The target is an ArsR family transcriptional regulator from Lactobacillaceae.

Target sequence: MKMTTNDVHTTAASDSDIPDDEGLRDILEVFKTMSDPTRMRIILAIAKGPITVNELAAMLDLGQSTVSHQLRILKQTRLVVGDRSGKQIYYHLVDDHVLEIYELTKAHIEEKQHGQ

Starting minibinder sequence: MSETEALYLFLSTAVYLVAKKYGEKMKDKEKRKKFIKMAIDLAEDFYEKAKKNGVSPEVMEELKEFIEEIKELQ

Every structure and binding outcome described here comes from prediction rather than experiment.

The first candidate, A6L/F46Y, is a far poorer predicted binder than the starting design, our initial reference. Binder A6 in helix 1 only grazes target I109, while binder F46 in helix 2 rests against target F31 and S35. With both changed, the complex cannot be modelled reliably, so there are no new contacts to read and neither change can be singled out.

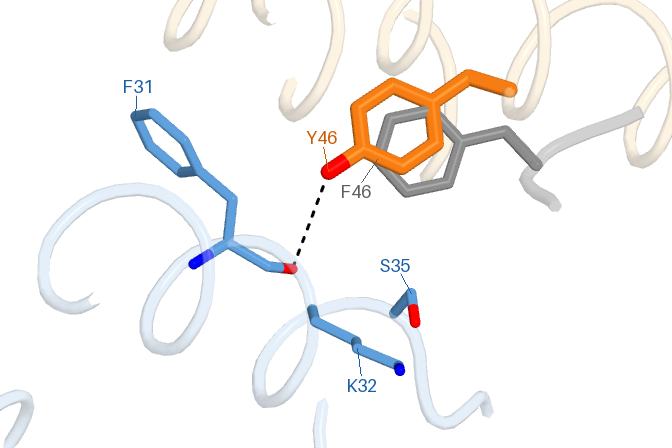
F46Y beside target F31, K32 and S35, with the old side chain gray, the new one orange and target residues blue. In every panel, a dashed line is a polar contact in that particular model; a bond that most other predictions lack is treated as absent in the text.

With L11V/D45E, predicted affinity rises. In helix 1, the smaller valine keeps leucine's contacts with target M34 and S35 but lets go of F31. In helix 2, aspartate merely brushes target S35, whereas the longer glutamate forms a salt bridge with target K32. That charge pair is a plausible source of the gain, though the changes come together. Both enter the reference.

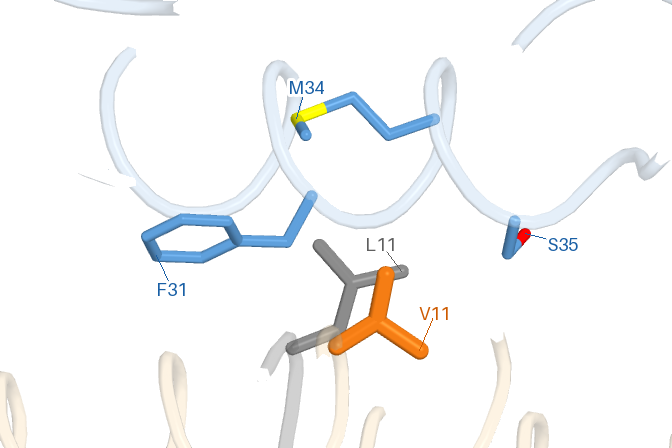
L11V with target F31, M34 and S35.

K31R, in helix 2, is predicted to boost binding. The lysine only skims target P19, D20, D21 and L24. Arginine hydrogen-bonds to the backbone of P19 and makes a salt bridge with D21, probably because its broad guanidinium group can serve both partners in this acidic loop region. This becomes the reference.

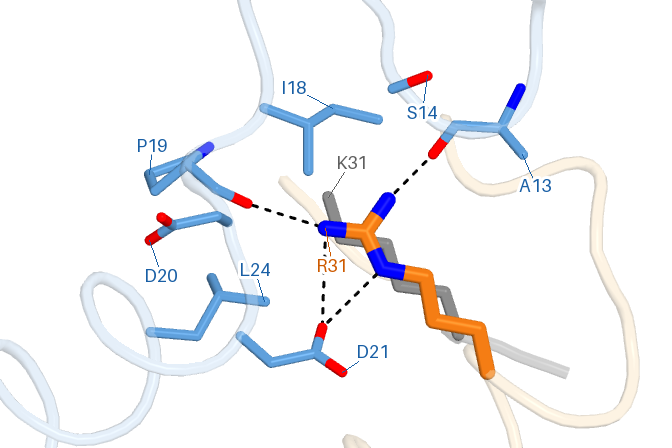
K31R with target residues including P19, D20, D21 and L24.

M1P/E5D leaves predicted binding about where it was. The binder's terminal methionine lies against target I109 and Q113, and proline gives up those contacts, apparently at little net cost in this candidate. Neither acid at binder position 5 engages the target consistently. The reference stays.

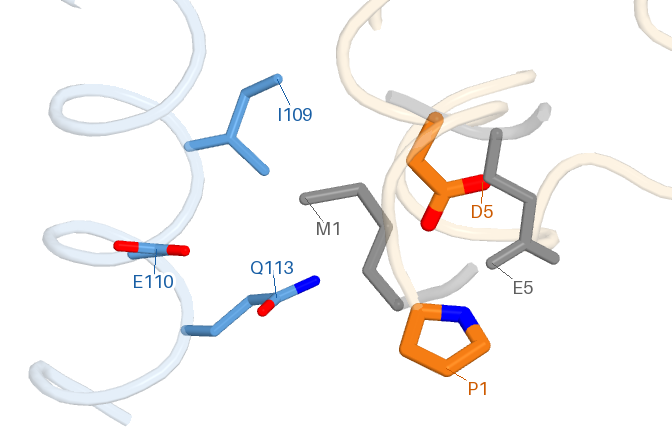
M1P/E5D with target I109, E110 and Q113.

Y8F/L9R, both in helix 1, is predicted to bind worse. Binder Y8 sits against target S35 and P37 and hydrogen-bonds to the S35 backbone. Phenylalanine has no hydroxyl and keeps only a glancing contact with S35, while arginine at position 9 still meets target I109, as leucine does. The lost bond is the likelier cause, but it is not isolated, and neither change is kept.

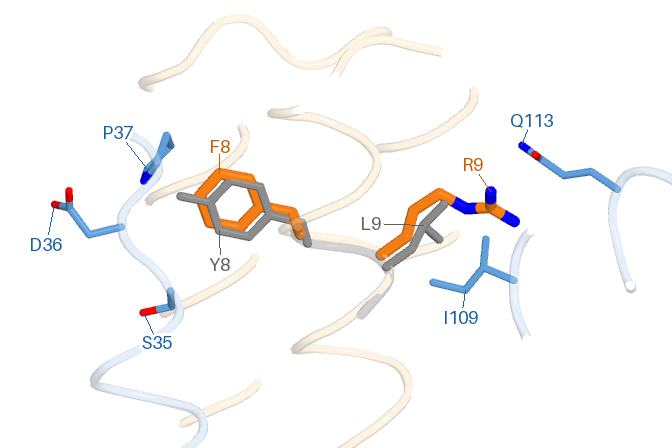
Y8F/L9R with target S35, D36, P37, I109 and Q113.

Predicted affinity falls with E45K. The new lysine still touches target K32, but the salt bridge is replaced by positive charges side by side. This supports the idea that the reference's glutamate, which stays, is useful for its charge.

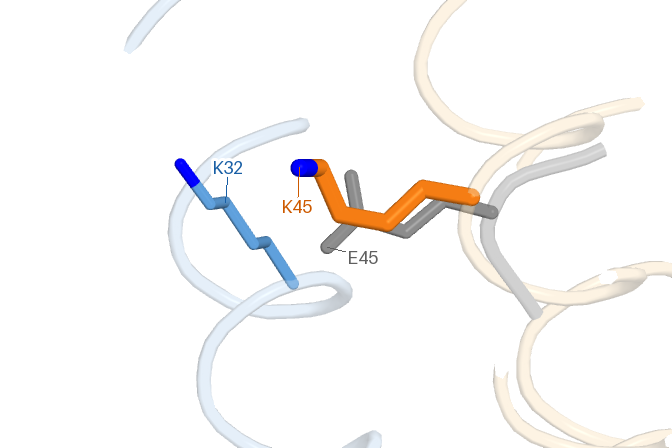
E45K opposite target K32.

F46V is predicted to diminish binding sharply. In the reference, the ring covers target F31, K32 and S35, while valine scarcely reaches S35. Binder Y8 also loses its hydrogen bond, and binder V15 parts from target L28. The phenylalanine, which is retained, seems to fill space that supports contacts on both binder helices.

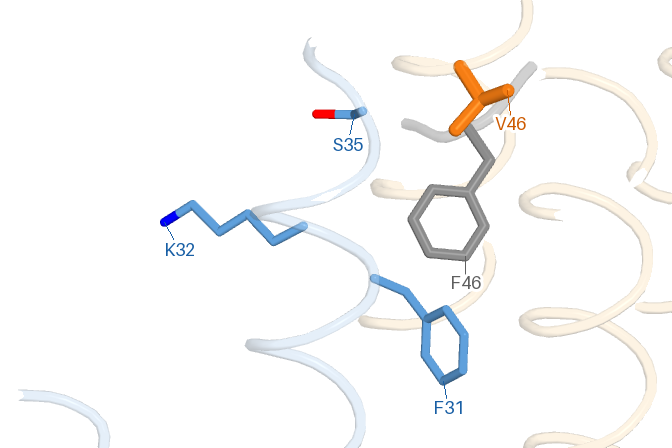
F46V with target F31, K32 and S35.

V11P gives a poorer predicted binder. Proline keeps valine's contact with target S35 but loses M34, and binder Y8 comes away from S35. Lacking a backbone NH, proline may distort helix 1, which would fit the new contacts of binder L7 with target R41 and binder T13 with target H108 and I109. Valine stays.

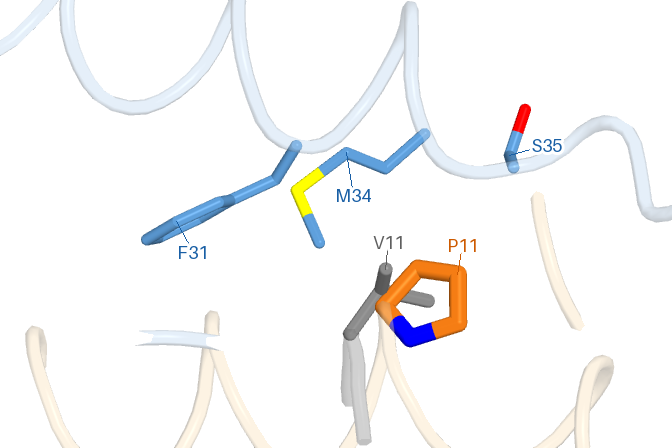
V11P with target F31, M34 and S35.

For F10L/M26K, predicted affinity drops steeply. Binder F10 in helix 1 nestles among target M34, I101, Y102 and T105, and binder M26, in the loop between the helices, touches target I18. The candidate yields no trustworthy model of the complex. Shrinking a ring in such a hydrophobic setting could be costly, but the lysine may contribute too. Both changes are dropped.

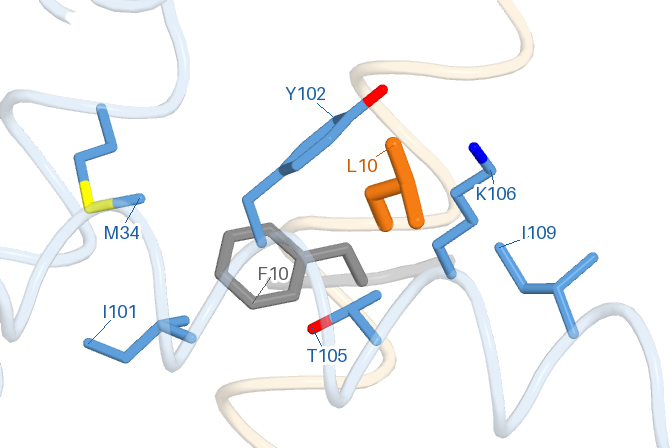
F10L with target M34, I101, Y102, T105, K106 and I109.

Y8W is predicted to diminish binding, so tyrosine remains. Tryptophan still leans on target S35, but loses both the backbone hydrogen bond and the contact with P37. Phenylalanine loses the same things, which suggests that this position needs tyrosine's particular shape and hydroxyl more than aromatic bulk.

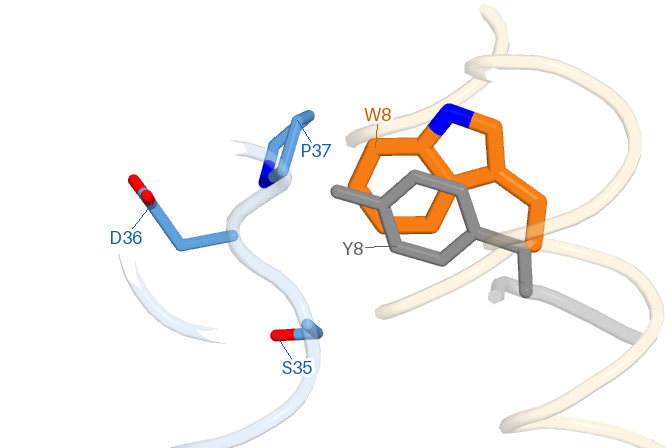
Y8W with target S35, D36 and P37.

A6I makes a better predicted binder and becomes the reference. Alanine has no consistent partner in the preceding reference, but isoleucine reaches target Y102, K106, I109 and E110, probably burying nonpolar surface along that helix. Binder E3 also gains a salt bridge with target K106, and binder F10 and V11 both pick up target F31. Extra bulk evidently can fit here, casting some suspicion on F46Y in the first candidate, although leucine need not behave like isoleucine.

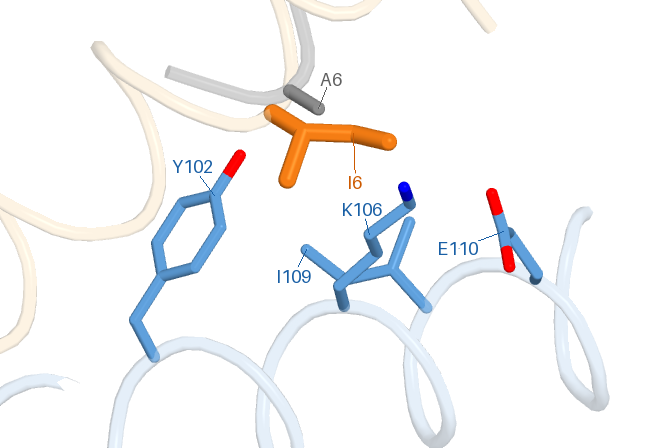
A6I with target Y102, K106, I109 and E110.

M1P on its own is predicted to bind much worse and is discarded. Proline again gives up the contact with target I109, and now binder F10 and V11 lose target F31 as well. Since M1P/E5D is roughly neutral on an earlier reference, the methionine contact alone cannot explain this. The effect may depend on the surrounding sequence, including I6.

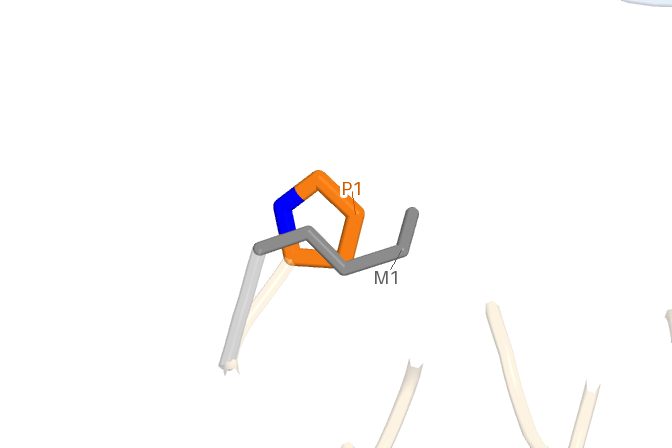
M1P, with the old binder superposed on the new pose and no target residue near enough to draw.

K25L makes no real difference to predicted affinity. At this end of helix 1, lysine and leucine both lie against target I18. Lysine's aliphatic stem presumably serves as well as leucine does, and the reference keeps it.

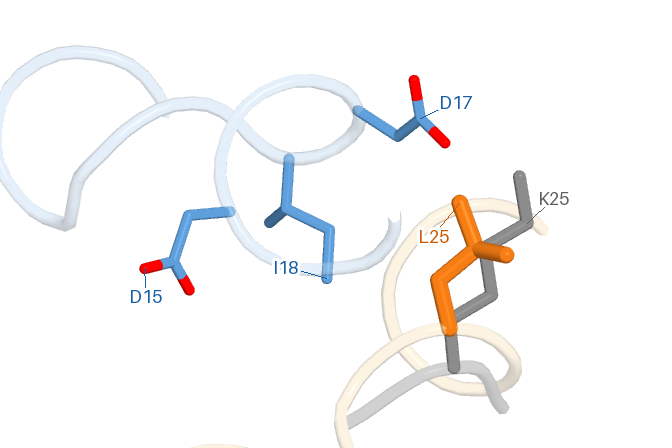
K25L with target D15, D17 and I18.

T4W causes a large fall in predicted affinity. Near the start of helix 1, threonine just grazes target P37, and tryptophan settles against it. The binder shifts, however: F10, V11 and V18 gain contacts, while E3 loses its salt bridge with target K106 and I6 loses target K106 and I109. The bulky ring may pull the helix out of its favorable position. Threonine stays.

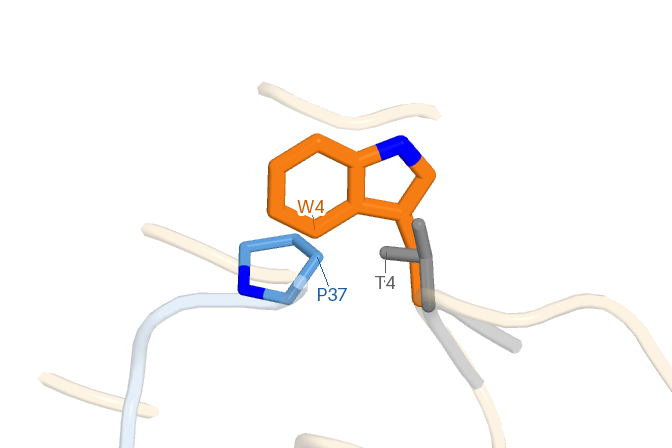
T4W by target P37, with the old binder superposed on the new pose.

With Y22L, the design is predicted to bind worse. Tyrosine, late in helix 1, spreads over target I18, P19 and L24, whereas leucine makes only faint contact with I18, L24 and I27. Binder V11 also loses target F31. Leucine seems a poor stand-in for the tyrosine side chain, and the reference is unchanged.

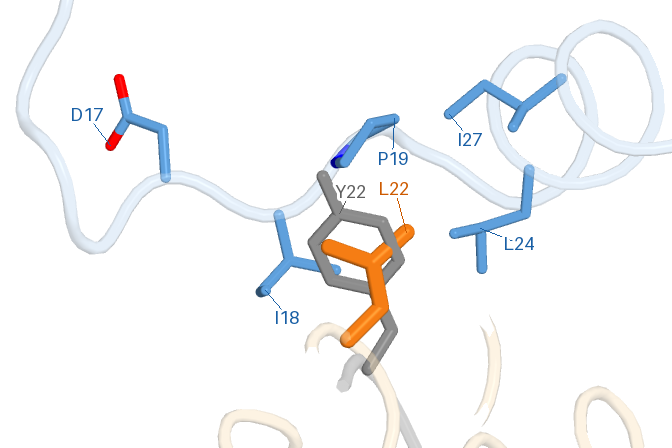
Y22L with target D17, I18, P19, L24 and I27.

Y22F is a much poorer predicted binder, so a ring alone is not enough. Phenylalanine keeps target I18, P19 and L24 and adds I27 and H97, so the local contacts do not explain the loss. The pose changes, though, and at the far end of the helix binder M1 loses target I109, E3 loses K106 and I6 loses Y102. The hydroxyl may help set the binder's position, although no hydrogen bond from it to the target is seen.

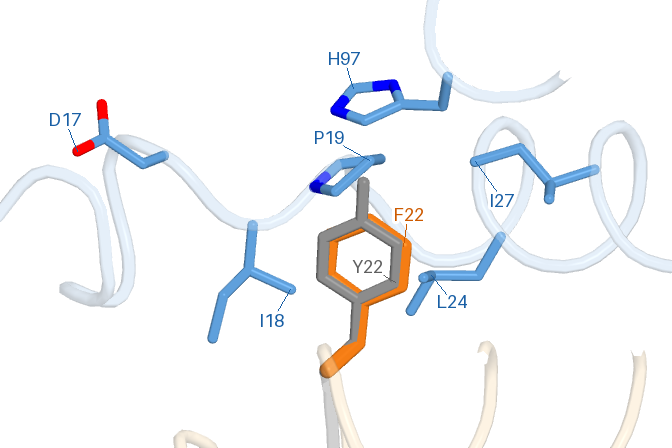
Y22F with target D17, I18, P19, L24, I27 and H97, the old binder superposed on the new pose.

The best design overall is the reference carrying A6I/L11V/K31R/D45E. Its interface is modelled with confidence, and it is predicted to bind far better than the starting design.

Final sequence: MSETEILYLFVSTAVYLVAKKYGEKMKDKERRKKFIKMAIDLAEEFYEKAKKNGVSPEVMEELKEFIEEIKELQ

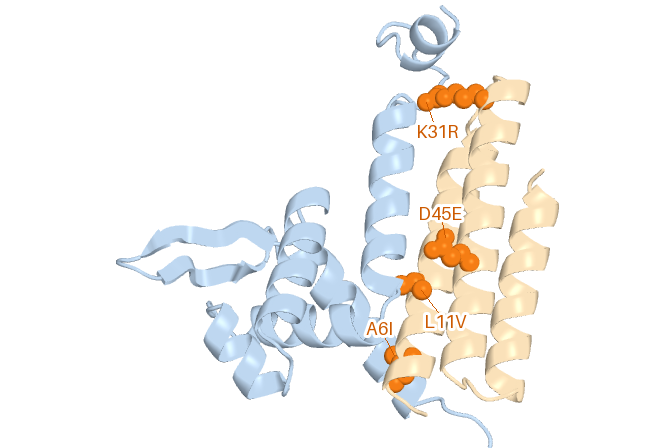
The final complex, with the target pale blue, the binder pale orange and side chains that differ from the start as orange spheres.

For this target, the predictions favor a hydrophobic core with well-placed polar contacts around it. Binder F46 covers target F31, K32 and S35, and F10 lies among target F31, M34, I101, Y102 and T105, though its importance is not tested alone. Isoleucine at binder position 6 extends that surface to target K106 and I109, and valine suits position 11. Tyrosine is preferred at binder position 8, where it bonds to the target S35 backbone, and at position 22, against target I18, P19 and L24. Arginine at binder position 31 pairs with target D21 and the P19 backbone, and glutamate at position 45 with target K32. Position 25 accepts either lysine or leucine.

The predictions argue against a positive charge facing target K32, a small side chain at binder position 46, proline at 11, tryptophan at 4 and replacing either of those tyrosines. With I6 present, they also favor methionine over proline at position 1. Added local contact is a poor guide here when it comes with the loss of established contacts elsewhere along the helix.